Recognition of a putative restriction endonuclease domain by a helical minibinder

The target was a bacterial protein annotated as containing a putative restriction endonuclease domain. Its binding site combined a helical patch with neighboring beta strands and loops, presenting charged side chains, hydrophobic surface and exposed backbone.

Target sequence: MTAAPRPARYEDLFDLPENMVGEIIAGQMHTQPRPAPAHARASSALGNKVGSPFDQGNGGPGGWWILDEPELHLNADIFVPDLAGWRRERMPVLPKTAWFEMAPDWVCEVLSPATARTDRILKLPRYAAAGITHCWLIDPEVRTLEAYSNQEGHWLLLGTWGGDDEASIDPFAAVPLSLAGLWVD

Starting sequence of the 90-residue minibinder: SQDEIDVVEAAIADAEAEIDGSGLSVEEKLDVAFDHLWARVLKYGREKRAAGKVADVDVNIMNAYFYEGKQNEEDAIDVLESLLEEFKSQ

Co-folded model of the target and the binder:
Amino acid sequence: MTAAPRPARYEDLFDLPENMVGEIIAGQMHTQPRPAPAHARASSALGNKVGSPFDQGNGGPGGWWILDEPELHLNADIFVPDLAGWRRERMPVLPKTAWFEMAPDWVCEVLSPATARTDRILKLPRYAAAGITHCWLIDPEVRTLEAYSNQEGHWLLLGTWGGDDEASIDPFAAVPLSLAGLWVD
Amino acid sequence: SQDEIDVVEAAIADAEAEIDGSGLSVEEKLDVAFDHLWARVLKYGREKRAAGKVADVDVNIMNAYFYEGKQNEEDAIDVLESLLEEFKSQ
Repeated sequence: MTAAPRPARYEDLFDLPENMVGEIIAGQMHTQPRPAPAHARASSALGNKVGSPFDQGNGGPGGWWILDEPELHLNADIFVPDLAGWRRERMPVLPKTAWFEMAPDWVCEVLSPATARTDRILKLPRYAAAGITHCWLIDPEVRTLEAYSNQEGHWLLLGTWGGDDEASIDPFAAVPLSLAGLWVD
Repeated sequence: SQDEIDVVEAAIADAEAEIDGSGLSVEEKLDVAFDHLWARVLKYGREKRAAGKVADVDVNIMNAYFYEGKQNEEDAIDVLESLLEEFKSQ
């Protein structure tokens, strides 16, 4: 009769339509369409706000790679977070492959109604298990940022910020972050 | 901790108010309960920050209970009550 179902593999993502982003989490394929404008705005704006001081060293210490939508191959999972960062002392040279096998030091997910529960229930625990040290979740619907620190495989909530708050938030606390530019009016 | 207990107790009340008599599926009730839990966690995080303190809530336990609950199609309030008992036992 039929063979037992097998876990999803990287090559299974190759069959997705061009308008879909695919991930493999706990052996299952998860897909999502291209993001809504509010999501895209928050992701782009945050990338600029963090990347300028921490990747480029403009008004901040540098020392990071800050990348948008990097493809991560961590254990058997394949993730495409909205943003991720590596300290350059851990990764002095970017890999030549189209993906990363070294866990980032920071990831950020910009939530949408369709993906928020998956991000919290499936991705966060697996990010922690992969050794990622900080995680941010940004919700453009309610205009919030929540930040977590990895304590031996557990995410501890550092705090929640919102609206037009200005705050120093780990791992980028050296430069105050203004949330005012993340949202659409 | 007592803060974690308070967060979960508030979430139970919020979830019951929405779920009772709703006609929602088991899966939809789990989603409702999860959303209410997280609304209370975020509120707690903002209140702690406003008081100049660090919010120190371990969310992995909360996520684990809902992961298991969704896999086993458990009753949503039972999941929250089990989580509450977990925090009370610490």

All structures and binding effects described here were predicted by computation, and none was measured experimentally.

In the starting model, the binder's second helix ran from target R117 across the strands to target D165. The following loop and the start of the third helix lay along target residues 153 to 157, and the third helix continued toward target I121 and L122. Each variant was made from the working design, the best design up to that point, and compared with it.

F66W scored far below the starting design. F66, in the binder's third helix, had only grazed target I121, and with tryptophan there the binder could not be placed reliably. So slight a contact does not explain the loss, although the larger ring may have been hard to accommodate.

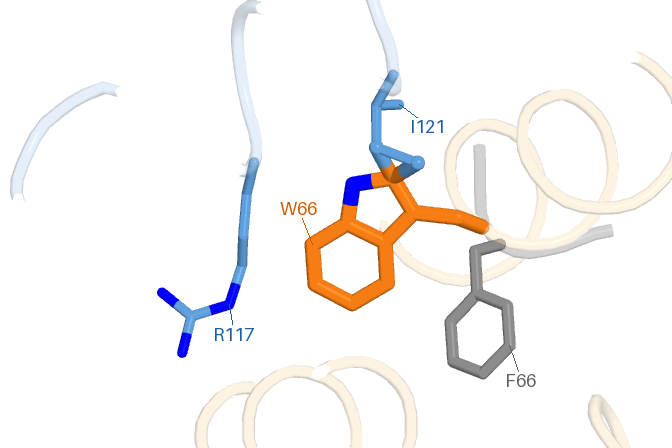
F66W near target R117 and I121, with the old side chain in gray, the new one in orange and target residues in blue. Only one of the repeated predictions is pictured each time, with dashes for its possible hydrogen bonds; a bond that most other predictions lack is treated as absent in the text.

D35Y produced a large predicted loss. The aspartate, in the binder's second helix, had formed a salt bridge with target R117, and the variant had no dependable binding mode. Tyrosine removes the negative charge and adds bulk, either of which could have disturbed the fit around the arginine.

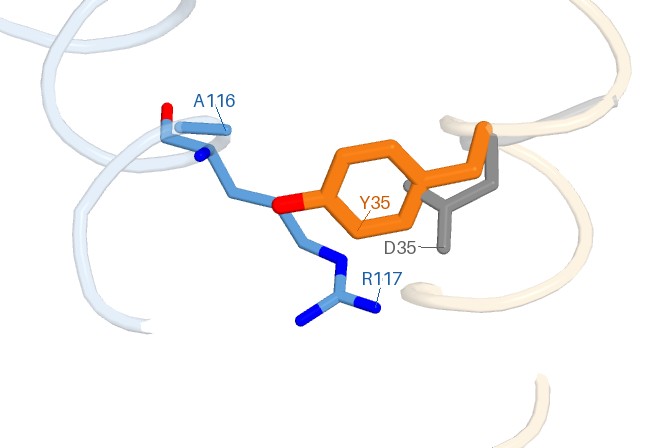
D35Y laid onto the earlier design's pose, beside target A116 and R117.

D31N scored level with the starting design, which was retained. One helical turn from binder D35, D31 also paired with target R117. Asparagine still rested against the arginine but gave up the salt bridge, and the backbone hydrogen bonds from binder V57 and V59 to target L157 and W155 disappeared too. The unchanged outcome suggests that the charge at position 31 was dispensable.

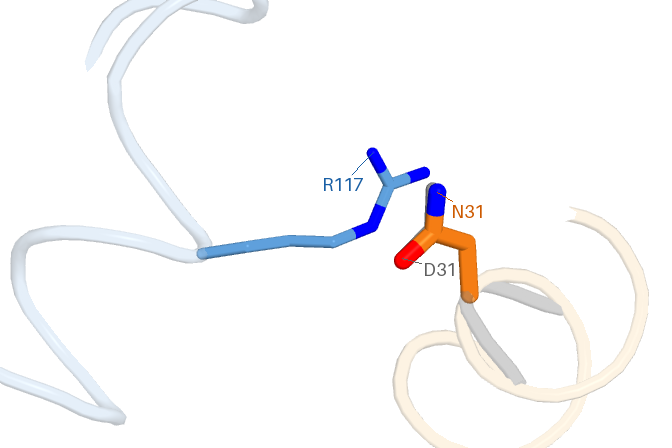
D31N beside target R117.

F34I/R49K underperformed in silico. In the binder's second helix, F34 had lain against target R117, R120 and I121, while R49 had hydrogen-bonded to the backbone of target T160, contacted W161 and formed a salt bridge with D165. The variant's placement was uncertain. Isoleucine lacks the broad aromatic face, and lysine keeps the charge with fewer hydrogen-bonding options, but the loss could not be assigned to either substitution.

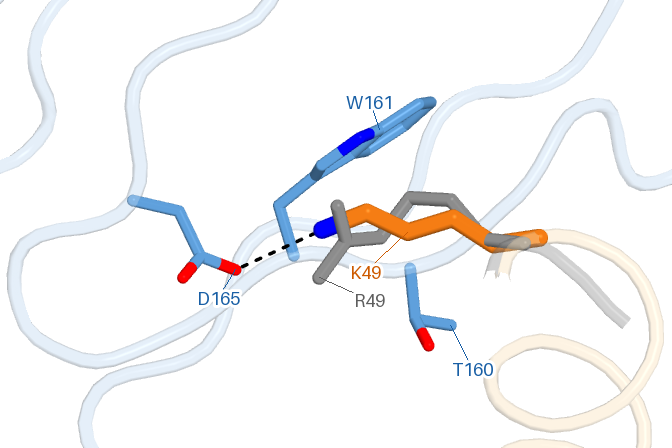
R49K with target T160, W161 and D165.

N60S produced a large predicted gain and became the working design. Near the start of the binder's third helix, asparagine had leaned on target H154 and hydrogen-bonded to the backbones of G153 and W155. Serine kept the H154 contact and the W155 bond. Elsewhere, the backbone of binder L42 gained a hydrogen bond to target T160, and binder Y44 met target L157. The shorter polar side chain may have let the binder settle better against the strands.

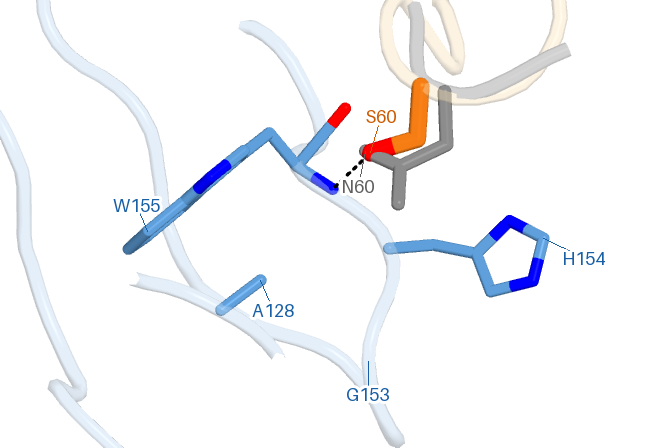
N60S with target G153, H154 and W155.

G45Y/R46S made the modelled interaction much weaker. In the binder's second helix, G45 had sat just within reach of target L157, G159 and T160, and R46 had formed a salt bridge with target D165. No trustworthy arrangement emerged for the variant. Tyrosine may have crowded the strand, and serine could not preserve the charge pair, but their effects were not separated.

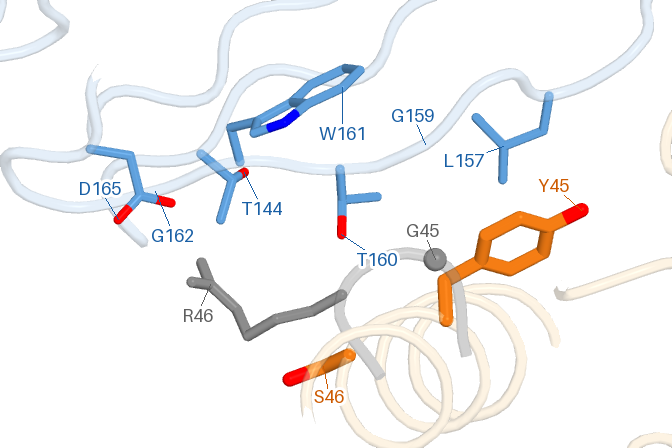
G45Y/R46S facing target residues including L157, G159, T160 and D165.

A55M scored below the working design. Alanine in the binder's loop touched target L157, and methionine extended that contact to L158. The added contact does not account for the loss, though confining a long, flexible side chain may have cost more than it returned.

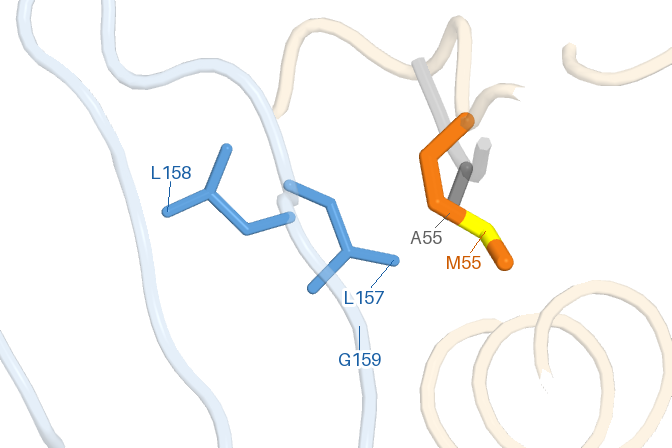
A55M beside target L157, L158 and G159.

N63D brought a predicted loss. From the binder's third helix, N63 had hydrogen-bonded to the backbone of target R120 and rested on I121, whereas aspartate only skimmed target R120, L124 and P125. An amide can donate a hydrogen bond to a backbone carbonyl and a carboxylate cannot, which probably explains the difference between these similarly shaped residues.

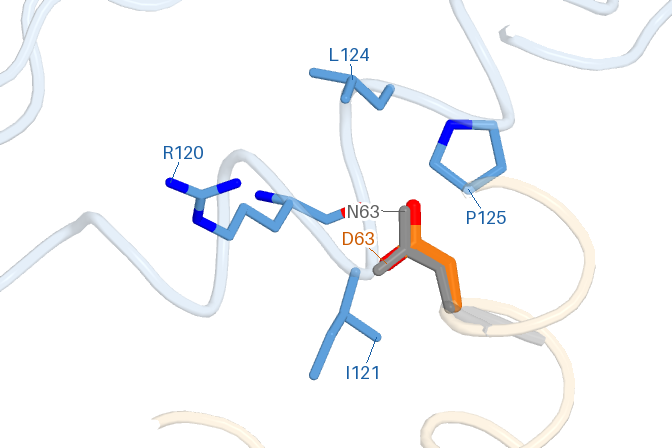
N63D among target R120, I121, L124 and P125.

D31Y/D56L underperformed by a wide margin in silico. Binder Y31 stayed against target R117 without the salt bridge. In the binder's loop, D56 had brushed target L156 and L157, and leucine brushed only L157. Binder Y44 also lost its contact with target L157. Since D31N had been tolerated earlier, the missing salt bridge seems an insufficient explanation, and either the tyrosine's bulk or the altered loop could have been responsible.

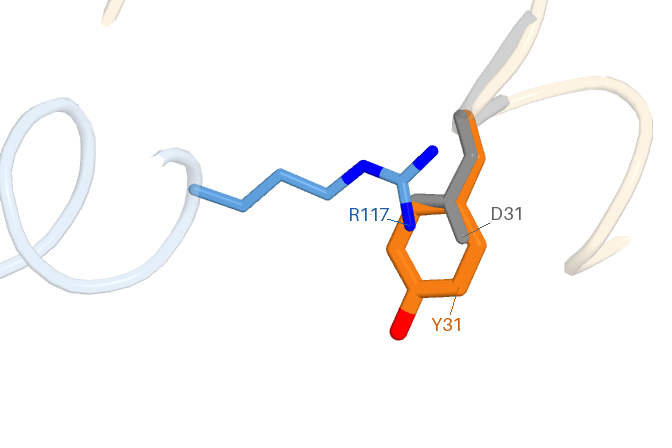
D31Y beside target R117.

S60M scored far below the working design. Binder S60 had touched target H154 and bonded to the backbone of W155, while the methionine variant found no well-defined position. Together with N60S, this suggests a confined polar site that suited serine, accommodated asparagine less well and was a poor match for a long nonpolar chain.

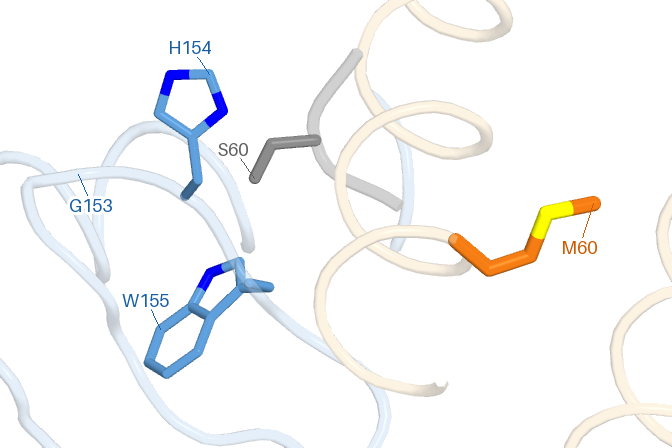
S60M laid onto the earlier design's pose, with target G153, H154 and W155.

F66L left the modelled interaction essentially unchanged and was not carried forward. Binder F66 had no consistent target contact in the working design, and leucine made only glancing contact with target I121. Taken with F66W, the result suggests that this peripheral position did not require an aromatic ring but had a limit on size.

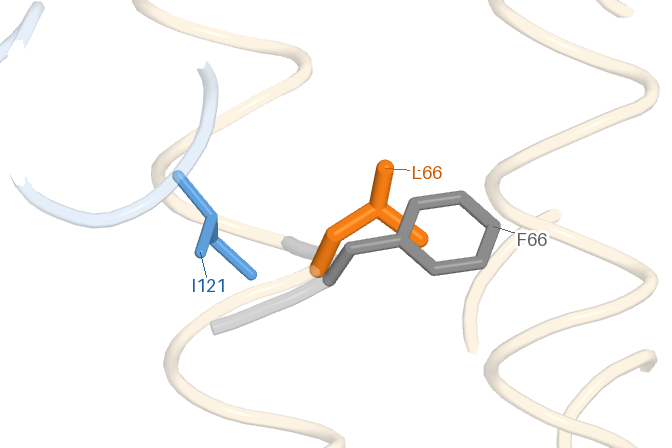
F66L near target I121.

D58N caused a large predicted loss. Aspartate in the binder's loop had hydrogen-bonded to target H154 and lain against both H154 and L156. Asparagine still touched H154 but lost the hydrogen bond and the L156 contact, and binder Y44 parted from target L157. The carboxylate, a stronger hydrogen-bond acceptor than the amide, was probably the better partner for the histidine.

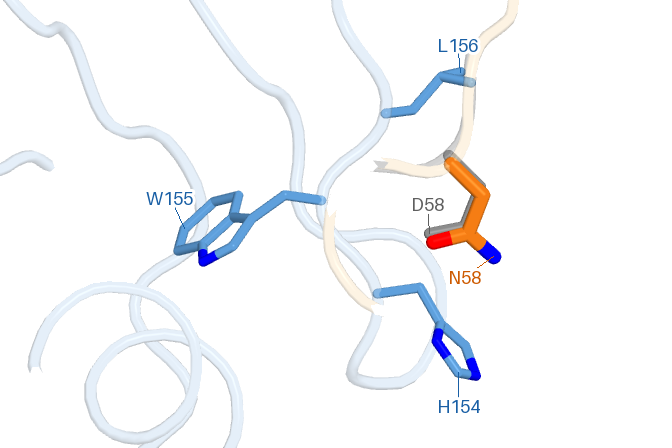
D58N with target H154, W155 and L156.

With V59Y, the modelled interaction became much weaker. At the start of the binder's third helix, valine had nestled against target Y148 and W155 while its backbone hydrogen-bonded to that of W155. The variant could not be positioned with confidence. Tyrosine was probably too large for the space beside these aromatic residues.

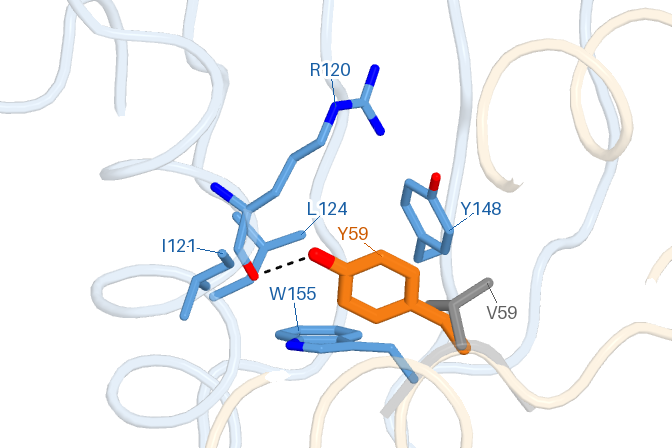
V59Y among target R120, I121, L124, Y148 and W155.

W38M scored far above the working design and was carried forward alongside N60S. Tryptophan in the binder's second helix had contacted target R120 and Y148, and methionine retained only R120. The contacts alone do not explain the gain. A slimmer, flexible side chain may have fitted between the proteins with less strain than the rigid indole.

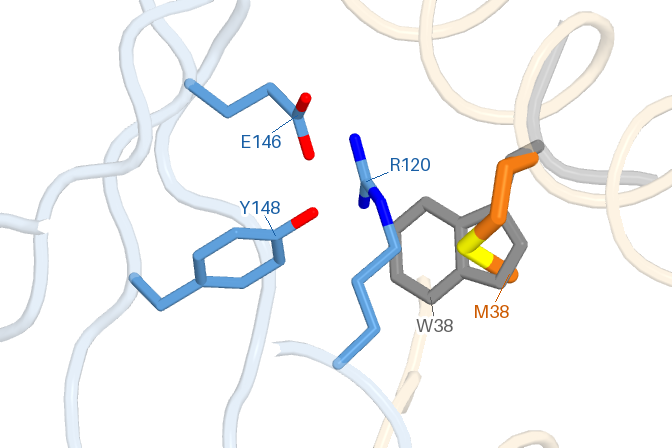
W38M with target R120, E146 and Y148.

L42V/A55P outperformed the working design in silico, and both substitutions were kept. In the binder's second helix, valine preserved leucine's contacts with target E146 and T160, including the backbone hydrogen bond, and added T144. In the loop, proline spread alanine's contact with target L157 to L158 and G159.

Nearby, binder R46 gained contact with target G162 and a hydrogen bond to its backbone. Binder R49 moved its hydrogen bond from the backbone of target T160 to that of L158 and lost its salt bridge with D165, while binder Y44 left target L157. Proline may have stiffened the loop in a way methionine could not, and valine may have allowed a closer approach, but neither was tested alone.

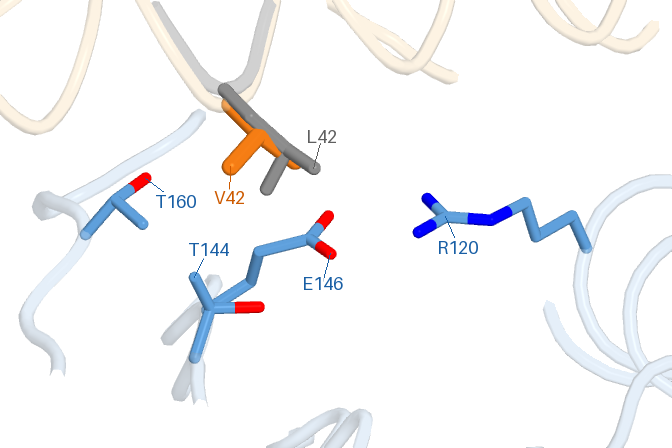
L42V with target R120, T144, E146 and T160.

R46L gave no appreciable predicted change and was not adopted. Binder R46 had contacted target T160 and G162, bonded to the G162 backbone and paired with D165, whereas leucine lay against target T160 and W161. The hydrogen bond from binder R49 returned from target L158 to T160, binder V42 lost its bond to target T160, and binder P55 drew away from target G159. Nonpolar packing may have offset the lost polar interactions.

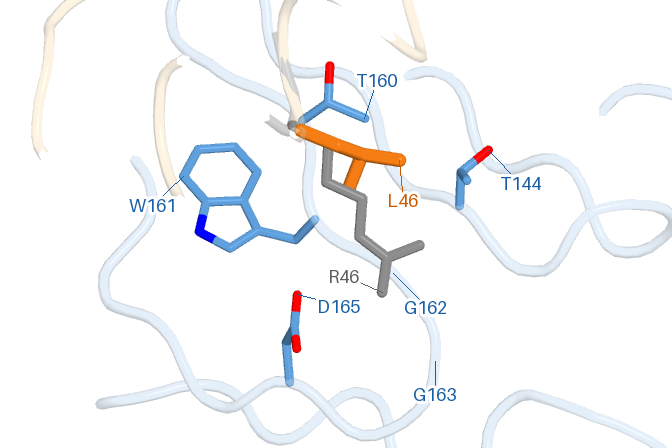
R46L facing target residues including T160, W161, G162 and D165.

The best design overall carried W38M/L42V/A55P/N60S. It scored far above the starting design, and its interface was predicted with confidence.

Final sequence: SQDEIDVVEAAIADAEAEIDGSGLSVEEKLDVAFDHLMARVVKYGREKRAAGKVPDVDVSIMNAYFYEGKQNEEDAIDVLESLLEEFKSQ

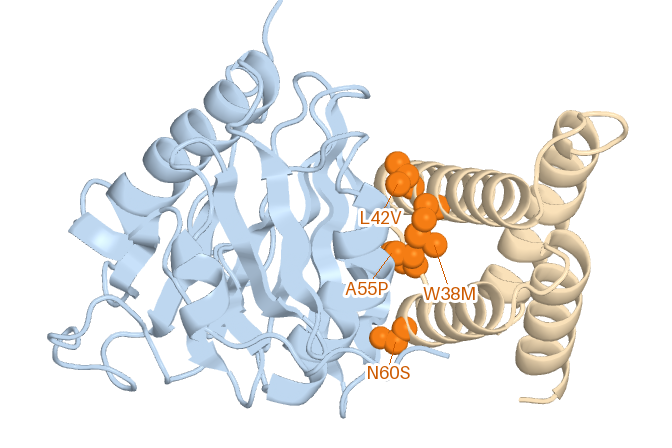
The final complex, with the target in pale blue, the binder in pale orange and the side chains that differ from the start as orange spheres.

Against this target, the predictions favored a binder that followed the strand from target H154 to L157 closely, with backbone hydrogen bonds from binder V57 and V59. In that segment of the binder they preferred a carboxylate at 58, a compact hydrophobic residue at 59 and a small polar one at 60. At the target's helical patch, they favored an acidic binder residue at 35 for target R117 and a hydrogen-bond donor at binder 63 for the backbone of target R120. Binder F34 and Y67 covered target I121 with aromatic rings, although neither was varied alone.

Elsewhere on the binder, the predictions preferred methionine to tryptophan at 38 and favored V42 and P55 as a pair, with R49 retained against the target's strand. The charges at binder 31 and 46 appeared replaceable, by asparagine and leucine respectively. The models argued against bulky residues at binder 59 and 60, tyrosine at 35, tryptophan at 66, methionine at 55, and exchanges between acid and amide at 58 or 63. Tyrosine at 31 or 45 was also suspect, though each was seen only with another substitution. Overall, compact side chains with well-matched hydrogen bonding fared better in silico than added bulk.